A nanobody against the succinoglycan biosynthesis protein ExoI

The surface this nanobody covers on ExoI, a succinoglycan biosynthesis protein from the Sinorhizobium/Ensifer group, is built mostly from loops and short strands. Aliphatic and aromatic side chains lie across it, with acidic ones among them. All structures here are computed, and every outcome describes how binding is predicted to shift, with nothing measured.

Target sequence: MRIAMAVLTCLVLPHGATAAEPVVGTASVIDGDTIEIGGQRIQLNGVDAPEKWHVCLDESGADYRCGAESASALAAFLSASRPTRCEFVGRDRHGRPKGTCFRADGMDVNRWLVETGNAVDRETHGNGLYASAQEIARSAGAGIWRGQIDSGSR

Starting nanobody sequence: QVQLVESGGGLVQAGGSLRLSCAASGFTSSIDAVYWYRQAPGKEREWVAAINAGSGSPRYADSVKGRFTISRDNAKNTVYLQMNSLKPEDTAVYYCNVDLDGGIPFENSYWGQGTQVTVSA

The two are predicted to dock like this:
Amino acid sequence: MRIAMAVLTCLVLPHGATAAEPVVGTASVIDGDTIEIGGQRIQLNGVDAPEKWHVCLDESGADYRCGAESASALAAFLSASRPTRCEFVGRDRHGRPKGTCFRADGMDVNRWLVETGNAVDRETHGNGLYASAQEIARSAGAGIWRGQIDSGSR
Amino acid sequence: QVQLVESGGGLVQAGGSLRLSCAASGFTSSIDAVYWYRQAPGKEREWVAAINAGSGSPRYADSVKGRFTISRDNAKNTVYLQMNSLKPEDTAVYYCNVDLDGGIPFENSYWGQGTQVTVSA
């Protein structure tokens, strides 16, 4: 009489083959391309915003605080449709999570930043995720592009 | 290779003067604007002064207006920050920053390593 006990150990893969769980909640803005949800800092993937202390030139050639303006614009945009949902897409060179984030109404936060001139496409040579959004912002003179509209006015 | 080198920092008494230099080398594109920023320990970096290439009028943060003068020597590819009537609040590391002509705003810029300015009471 043979009792064969087959122990089937279902090993859970130590590194899931699927994306990490989305981060969902009310976001606070750290700077123009960094938010925090539930104590988790998230870098907005594929975009680059000016540092909070940065100044830019407006259409009249006067200095303005474009970094603070981008951060304020992001905060207003997120507060208009809560919660914010961020999907993990990797880590930056400092190990911080990168995400593609959406408002509750489905609007893409990362694309909106670039399209409104609050950030640039991170791949500045035309091959980035948001190259078409950046061209919209540049052509319209939106946000940080208002002082660099190529019309000979500077 | 592109380089920005700040110099001229040091220790000075309140009411004294220093002249900072930012020497640029290795640029193949035209420089659009030159900026001075400063960062005190534990504080965020802040803009101090700017000058555009060509016909650029100098511009200043309110905290330094009337005391600091930015100027450019195109023959030497050097920008200066003349700092007069220095106050202890001016103590910081001073950085020059260069934006290239035709580049992406703020992204196509270069930074030096900074020069320390210390103003004692």

Residues are numbered sequentially along each chain, without an antibody numbering scheme. At the start, the binder's CDR3 lays Ile104, Pro105 and Phe106 against the target loops around Val120 and Trp145. Its framework meets the target's Trp53 and Val55, while CDR1 and CDR2 reach Val55 and Asp63. Each design makes one substitution in the binder and is compared with the reference, the best design so far, which is initially the starting sequence.

Ile104→His comes out behind in the prediction. The isoleucine rests against the target's Val120, Thr124 and Trp145, while the histidine design cannot be placed with confidence. A flat, polar ring may be a poor replacement for branched hydrocarbon on this largely nonpolar patch.

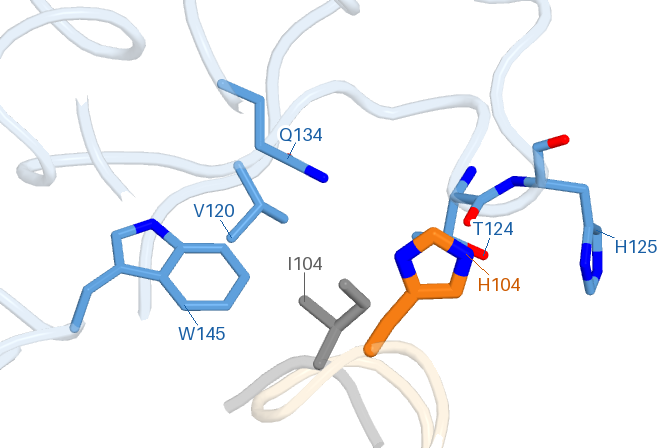
Ile104→His laid onto the reference pose near Val120, Thr124 and Trp145, with the old side chain gray, the new one orange and target residues blue. Here and below, any dashes link polar atoms that lie close in one sampled model; the text follows the consensus of the predictions, so the two can differ.

With Phe106→Arg, the modelled interaction gets weaker. This CDR3 phenylalanine lies among the target's Asp48, Ala49, Pro50, His54, Val120 and Ile144. Arginine might seem a natural partner for Asp48, but no reliable pose emerges, so there is no evidence that such a pair forms.

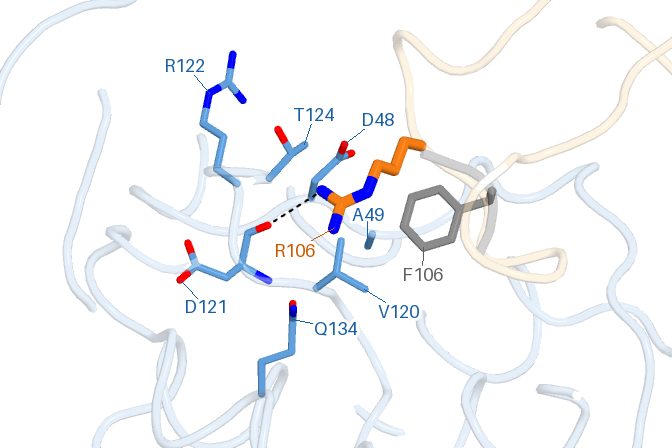
Phe106→Arg with the target's Asp48, Ala49, Val120 and Asp121.

The Ile104→Phe design is predicted to bind more weakly, and its placement is uncertain. Phenylalanine keeps the position hydrophobic, which suggests that shape also matters: a broad, rigid ring may not fit against the target's Val120 and Trp145 as isoleucine does.

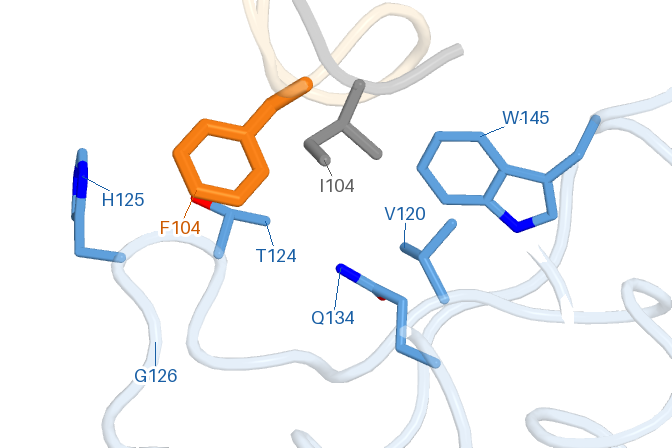
Ile104→Phe laid onto the reference pose beside the target's Val120, Thr124 and Trp145.

In CDR1, Tyr35→Gly weakens the modelled interaction. The tyrosine covers the target's Val55 on a strand, and glycine has no side chain to offer in its place. Lost packing is a plausible cause, though the design yields no dependable pose in which to check it.

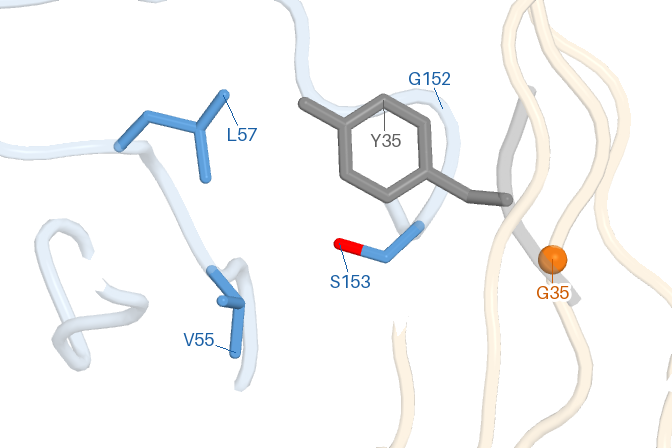
Tyr35→Gly with the target's Val55 and Leu57.

Pro105→Phe falls behind the reference in the prediction. Proline touches the target's Trp145 and restricts the backbone between its CDR3 neighbours. Phenylalanine adds bulk and removes that restraint; with the resulting complex poorly defined, either could be responsible.

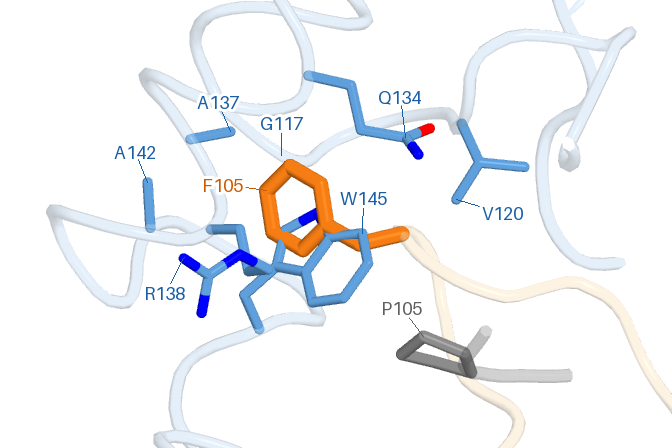
Pro105→Phe laid onto the reference pose near the target's Val120, Gln134 and Trp145.

For Arg59→Pro, in CDR2, predicted binding is weaker. The arginine lies against the target's Asp63 and forms a salt bridge with it. Proline cannot supply that charge and may also distort the local backbone, but the model settles on no trustworthy arrangement.

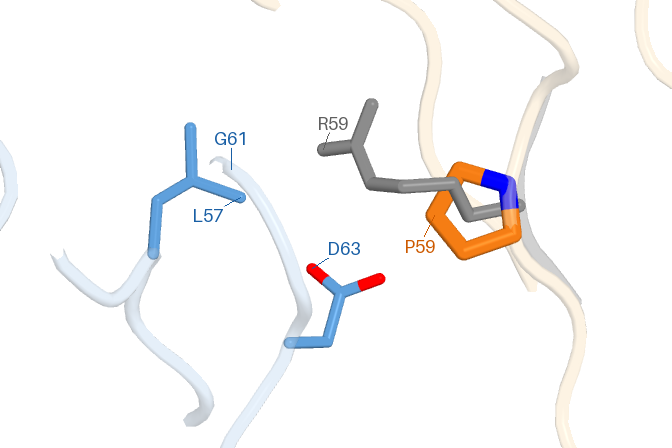
Arg59→Pro laid onto the reference pose beside the target's Leu57, Gly61 and Asp63.

Tyr35→Lys gives a weaker modelled interaction, again without a secure pose. Lysine has length but lacks the broad ring that lies on the target's Val55. Taken with glycine, it suggests that this position benefits from a substantial, mostly nonpolar face.

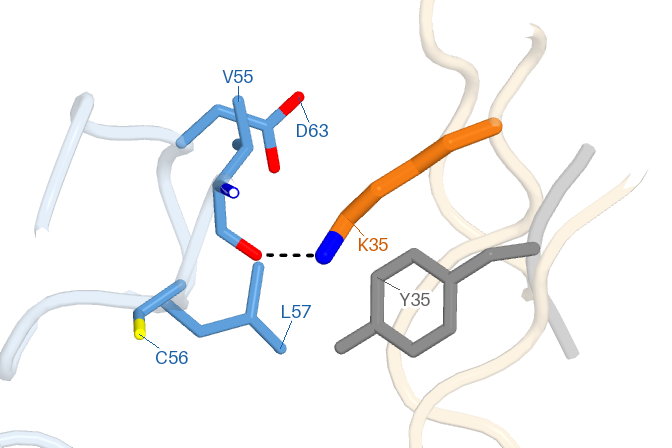
Tyr35→Lys with the target's Val55, Leu57 and Asp63.

Ile104→Val leaves predicted binding about the same. Valine, shorter by a carbon, gives up the target's Val120 but keeps Thr124 and Trp145, and the binder's Glu107 picks up contact with the target's His125. A compact, branched hydrocarbon appears sufficient here. The starting sequence remains the reference.

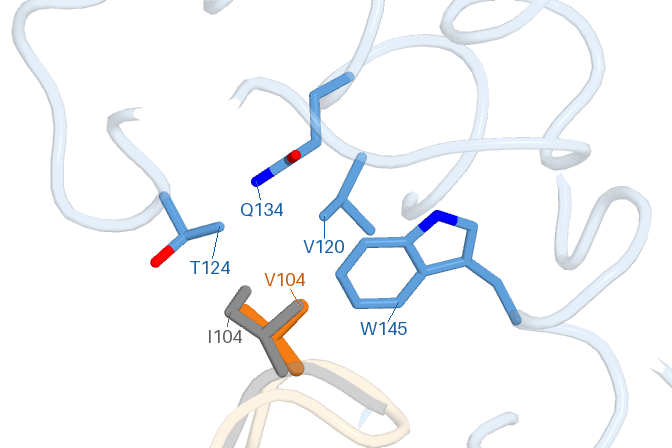
Ile104→Val with the target's Val120, Thr124 and Trp145.

With Asp101→Glu, in CDR3, the modelled interaction gets stronger. The aspartate has no consistent contact with the target, whereas glutamate touches Ser151 and hydrogen bonds to both its side chain and its backbone. The charge is unchanged, so the extra reach may be what helps. This design becomes the reference.

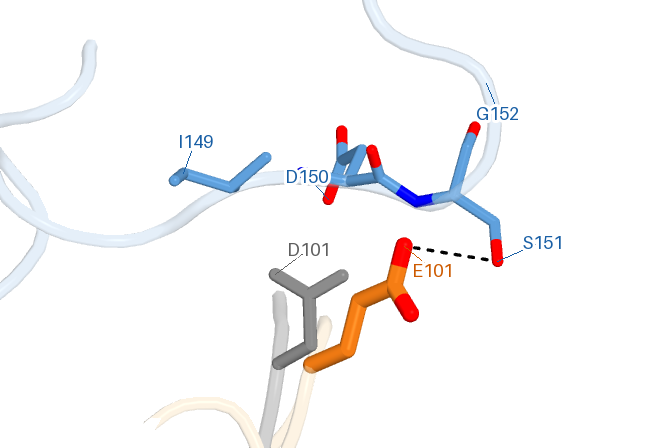
Asp101→Glu, with the earlier binder laid onto the new pose, near the target's Ile149, Asp150 and Ser151.

The Asp32→Arg design is predicted to bind more tightly. Where the CDR1 aspartate makes no lasting contact, arginine lies against the target's Leu57 and hydrogen bonds to the backbone of Gly147, in a helix. Its long side chain ends in hydrogen bond donors suited to a backbone carbonyl, which probably offsets the packing that the binder's Trp47 and Arg59 lose on the target's Asp63. Arg32 joins Glu101 in the reference.

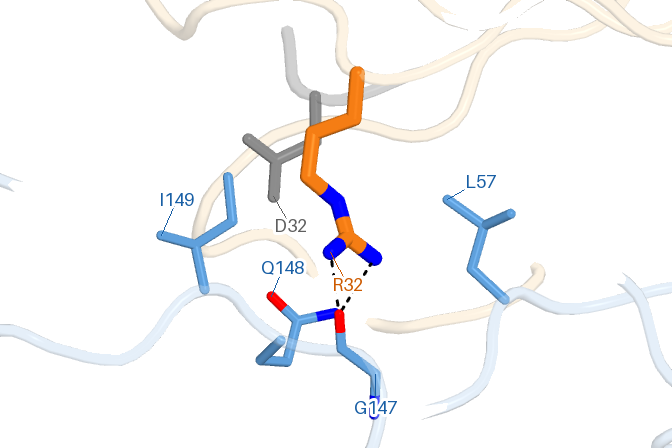
Asp32→Arg with the target's Leu57, Gly147 and Gln148.

Glu101→Ile comes out ahead in the prediction. In the current reference the glutamate only grazes the target's Gln148, without its earlier bonds to Ser151, and isoleucine has no persistent target contact. Elsewhere, the binder's Tyr35 gains the target's Leu57, and Trp47 and Arg59 recover their packing on Asp63. The benefit may be indirect, through loop shape or removal of an unpaired charge; the contacts at 101 do not explain it. The reference now carries Arg32 + Ile101.

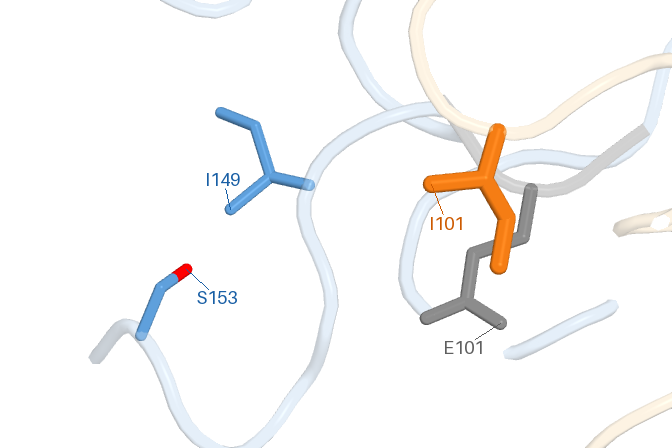
Glu101→Ile with the target's Ile149 and Ser153.

Ile104→Asn lowers the predicted binding strength. Asparagine keeps the target's Val120 but loses Thr124 and Trp145, as might be expected of a polar amide on a hydrophobic patch. The binder's Asn108 gains a hydrogen bond to the target's Asp48, but Arg32 loses its bond to Gly147, and Tyr35 shifts from Leu57 to Val55.

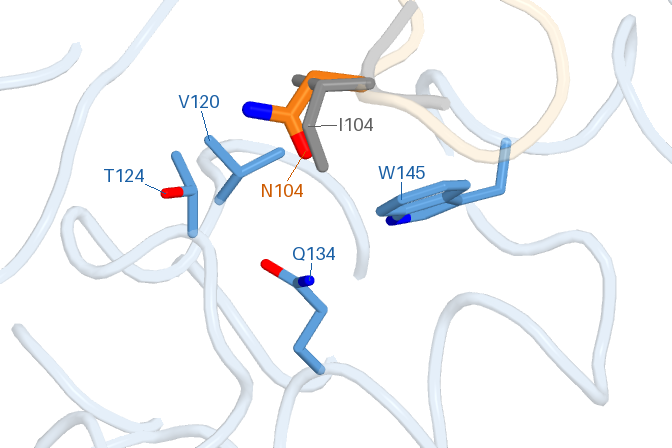
Ile104→Asn with the target's Val120, Thr124 and Trp145.

Phe106→Lys comes out level in the prediction. Lysine retains the target's Pro50 and His54 while letting go of Asp48, Ala49, Val120 and Ile144, and it forms no salt bridge. The contacts do not explain why so much lost packing costs nothing apparent. Arginine was tried on an earlier reference, so the two basic residues are not strictly comparable. Phe106 stays.

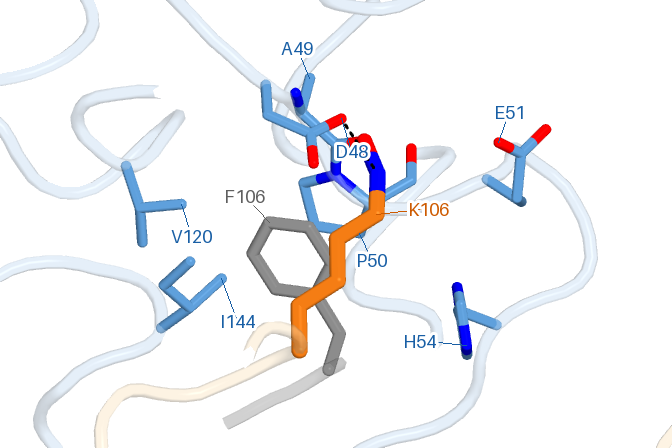
Phe106→Lys with the target's Asp48, Pro50, Glu51 and His54.

Phe106→Leu makes the modelled interaction much weaker. Leucine still meets the target's Asp48, Ala49, Pro50 and Ile144, but misses His54 and Val120. CDR1 also rearranges, with the binder's Arg32 and Ala33 meeting the target's Leu57 as Tyr35 moves to Val55. Since phenylalanine and lysine both touch His54, reaching it may matter more than hydrophobicity alone, although the arginine result shows that length is no guarantee.

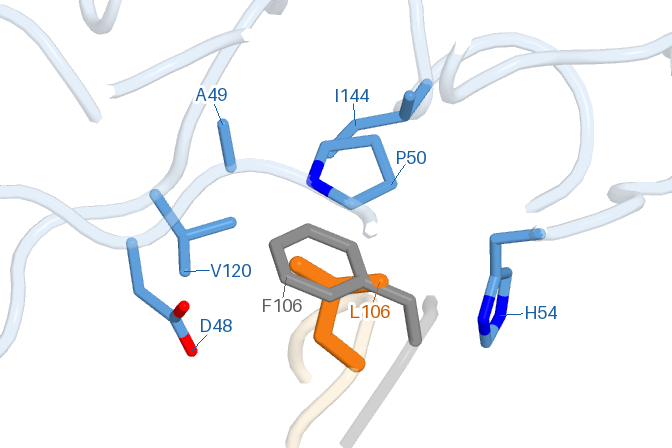
Phe106→Leu with the target's Asp48, Pro50, His54, Val120 and Ile144.

In the prediction, Ile104→Arg falls far behind. Arginine keeps the target's Val120 and Thr124 and adds a hydrogen bond to the backbone of Asp121, but it leaves Trp145. The binder's Phe106 also loses the target's His54, and Tyr35 trades Leu57 for Val55. New contacts from Pro105 to Val120 and Asn108 to Asp48 do not appear to compensate for the disturbed packing.

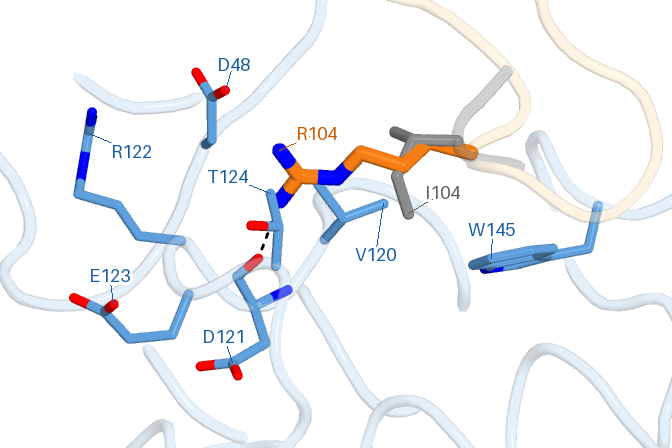
Ile104→Arg with the target's Val120, Asp121, Thr124 and Trp145.

The Ile104→Ser design is expected to bind more weakly. Small and polar, serine only brushes the target's Val120 and loses Thr124 and Trp145. As with asparagine, Asn108 gains its bond to the target's Asp48, Arg32 loses Gly147 and Tyr35 moves to Val55. Phe106 also comes away from His54, while Arg59 meets Leu57. These shifts suggest that position 104 helps seat the whole binder.

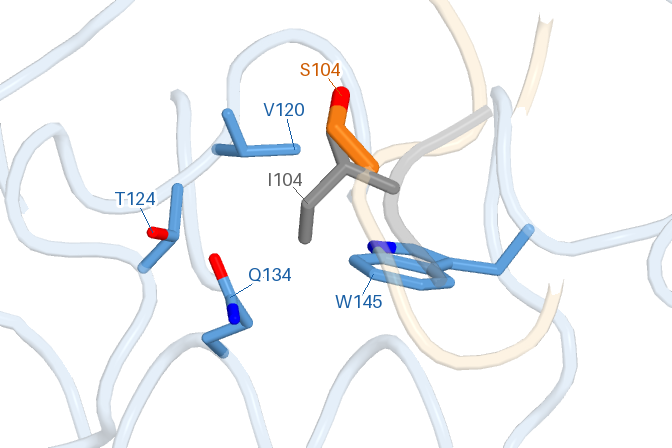
Ile104→Ser with the target's Val120, Thr124 and Trp145.

Arg32→Asp, which restores the starting residue, sharply weakens the modelled interaction. In this reference the arginine lies along the target's Gly147 and Gln148 and hydrogen bonds to the Gly147 backbone. Aspartate is shorter and cannot donate that bond, making only glancing contact with Leu57, Gly147 and Ile149. The reversal supports a direct contribution from Arg32, this time alongside Ile101.

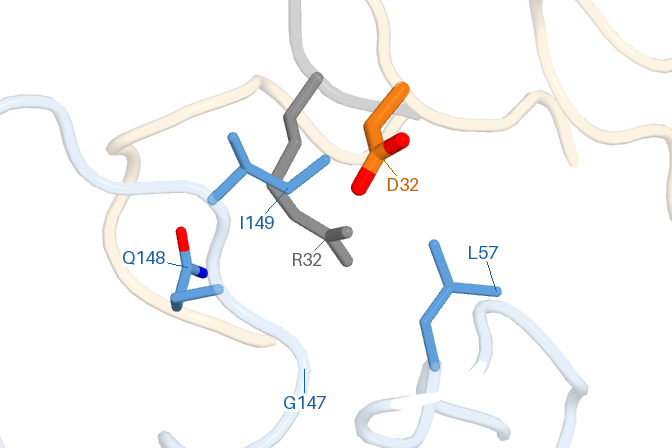
Arg32→Asp with the target's Leu57, Gly147, Gln148 and Ile149.

With Arg59→Gly, the design comes out behind in the prediction. The salt bridge to the target's Asp63 and the packing on Ala62 disappear, leaving only faint contact with Asp63. CDR1 shifts too: Arg32 leaves the target's Gln148 and joins Ala33 on Leu57, while Tyr35 moves to Val55. Both glycine and proline remove the charge pair, making it a likely shared cause, though both also alter backbone flexibility.

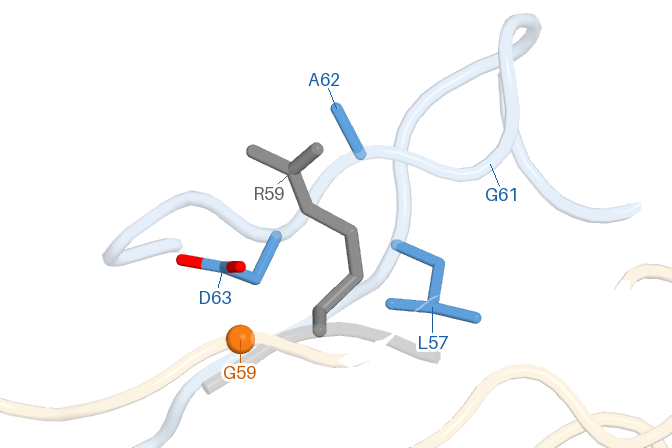
Arg59→Gly with the target's Leu57, Ala62 and Asp63.

The best design overall carries Asp32→Arg + Asp101→Ile, the latter reached by way of glutamate. It comes out far ahead of the starting nanobody in the prediction, and its interface is modelled with confidence.

Final nanobody sequence: QVQLVESGGGLVQAGGSLRLSCAASGFTSSIRAVYWYRQAPGKEREWVAAINAGSGSPRYADSVKGRFTISRDNAKNTVYLQMNSLKPEDTAVYYCNVDLIGGIPFENSYWGQGTQVTVSA

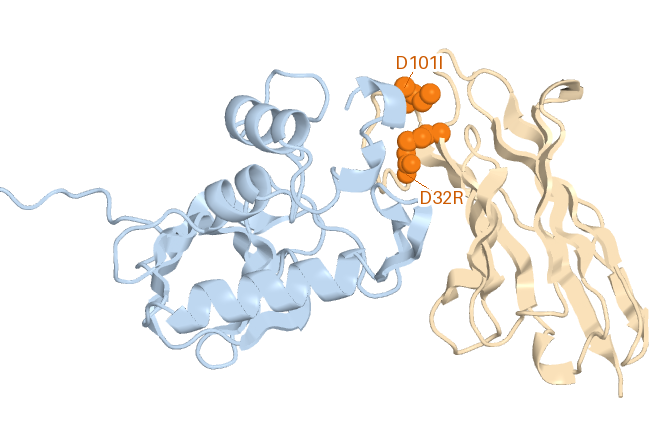
The final complex, with the target pale blue, the binder pale orange and the side chains of Asp32→Arg + Asp101→Ile as orange spheres.

Against this target, the predictions favor a well-fitted hydrophobic stretch in CDR3. Binder position 104 does best with a compact, branched side chain, isoleucine or valine, that reaches the target's Thr124 and Trp145. Proline at 105 sits against Ile144, Trp145 and Gln148. Phenylalanine at 106 spans the area from Pro50 and His54 to Val120 and Ile144, with lysine the only comparable alternative tried.

Around that stretch, the predictions favor arginine at binder position 32 to reach the target's Gly147 backbone, arginine at 59 to pair with Asp63, and tyrosine at 35 to cover Val55 or Leu57. Isoleucine is preferred to the acidic residues at 101, apparently for indirect reasons. The framework residues Tyr37, Glu44, Arg45, Trp47 and Trp111 cover the target's surface around Trp53 and Val55, but none was varied, so their importance is untested.

The substitutions the predictions disfavor are polar, charged or aromatic residues at 104, phenylalanine at 105, leucine or arginine at 106, aspartate at 32, glycine or lysine at 35, and glycine or proline at 59. In these models, a new hydrogen bond does not make up for losing the close fit against the target's Trp145.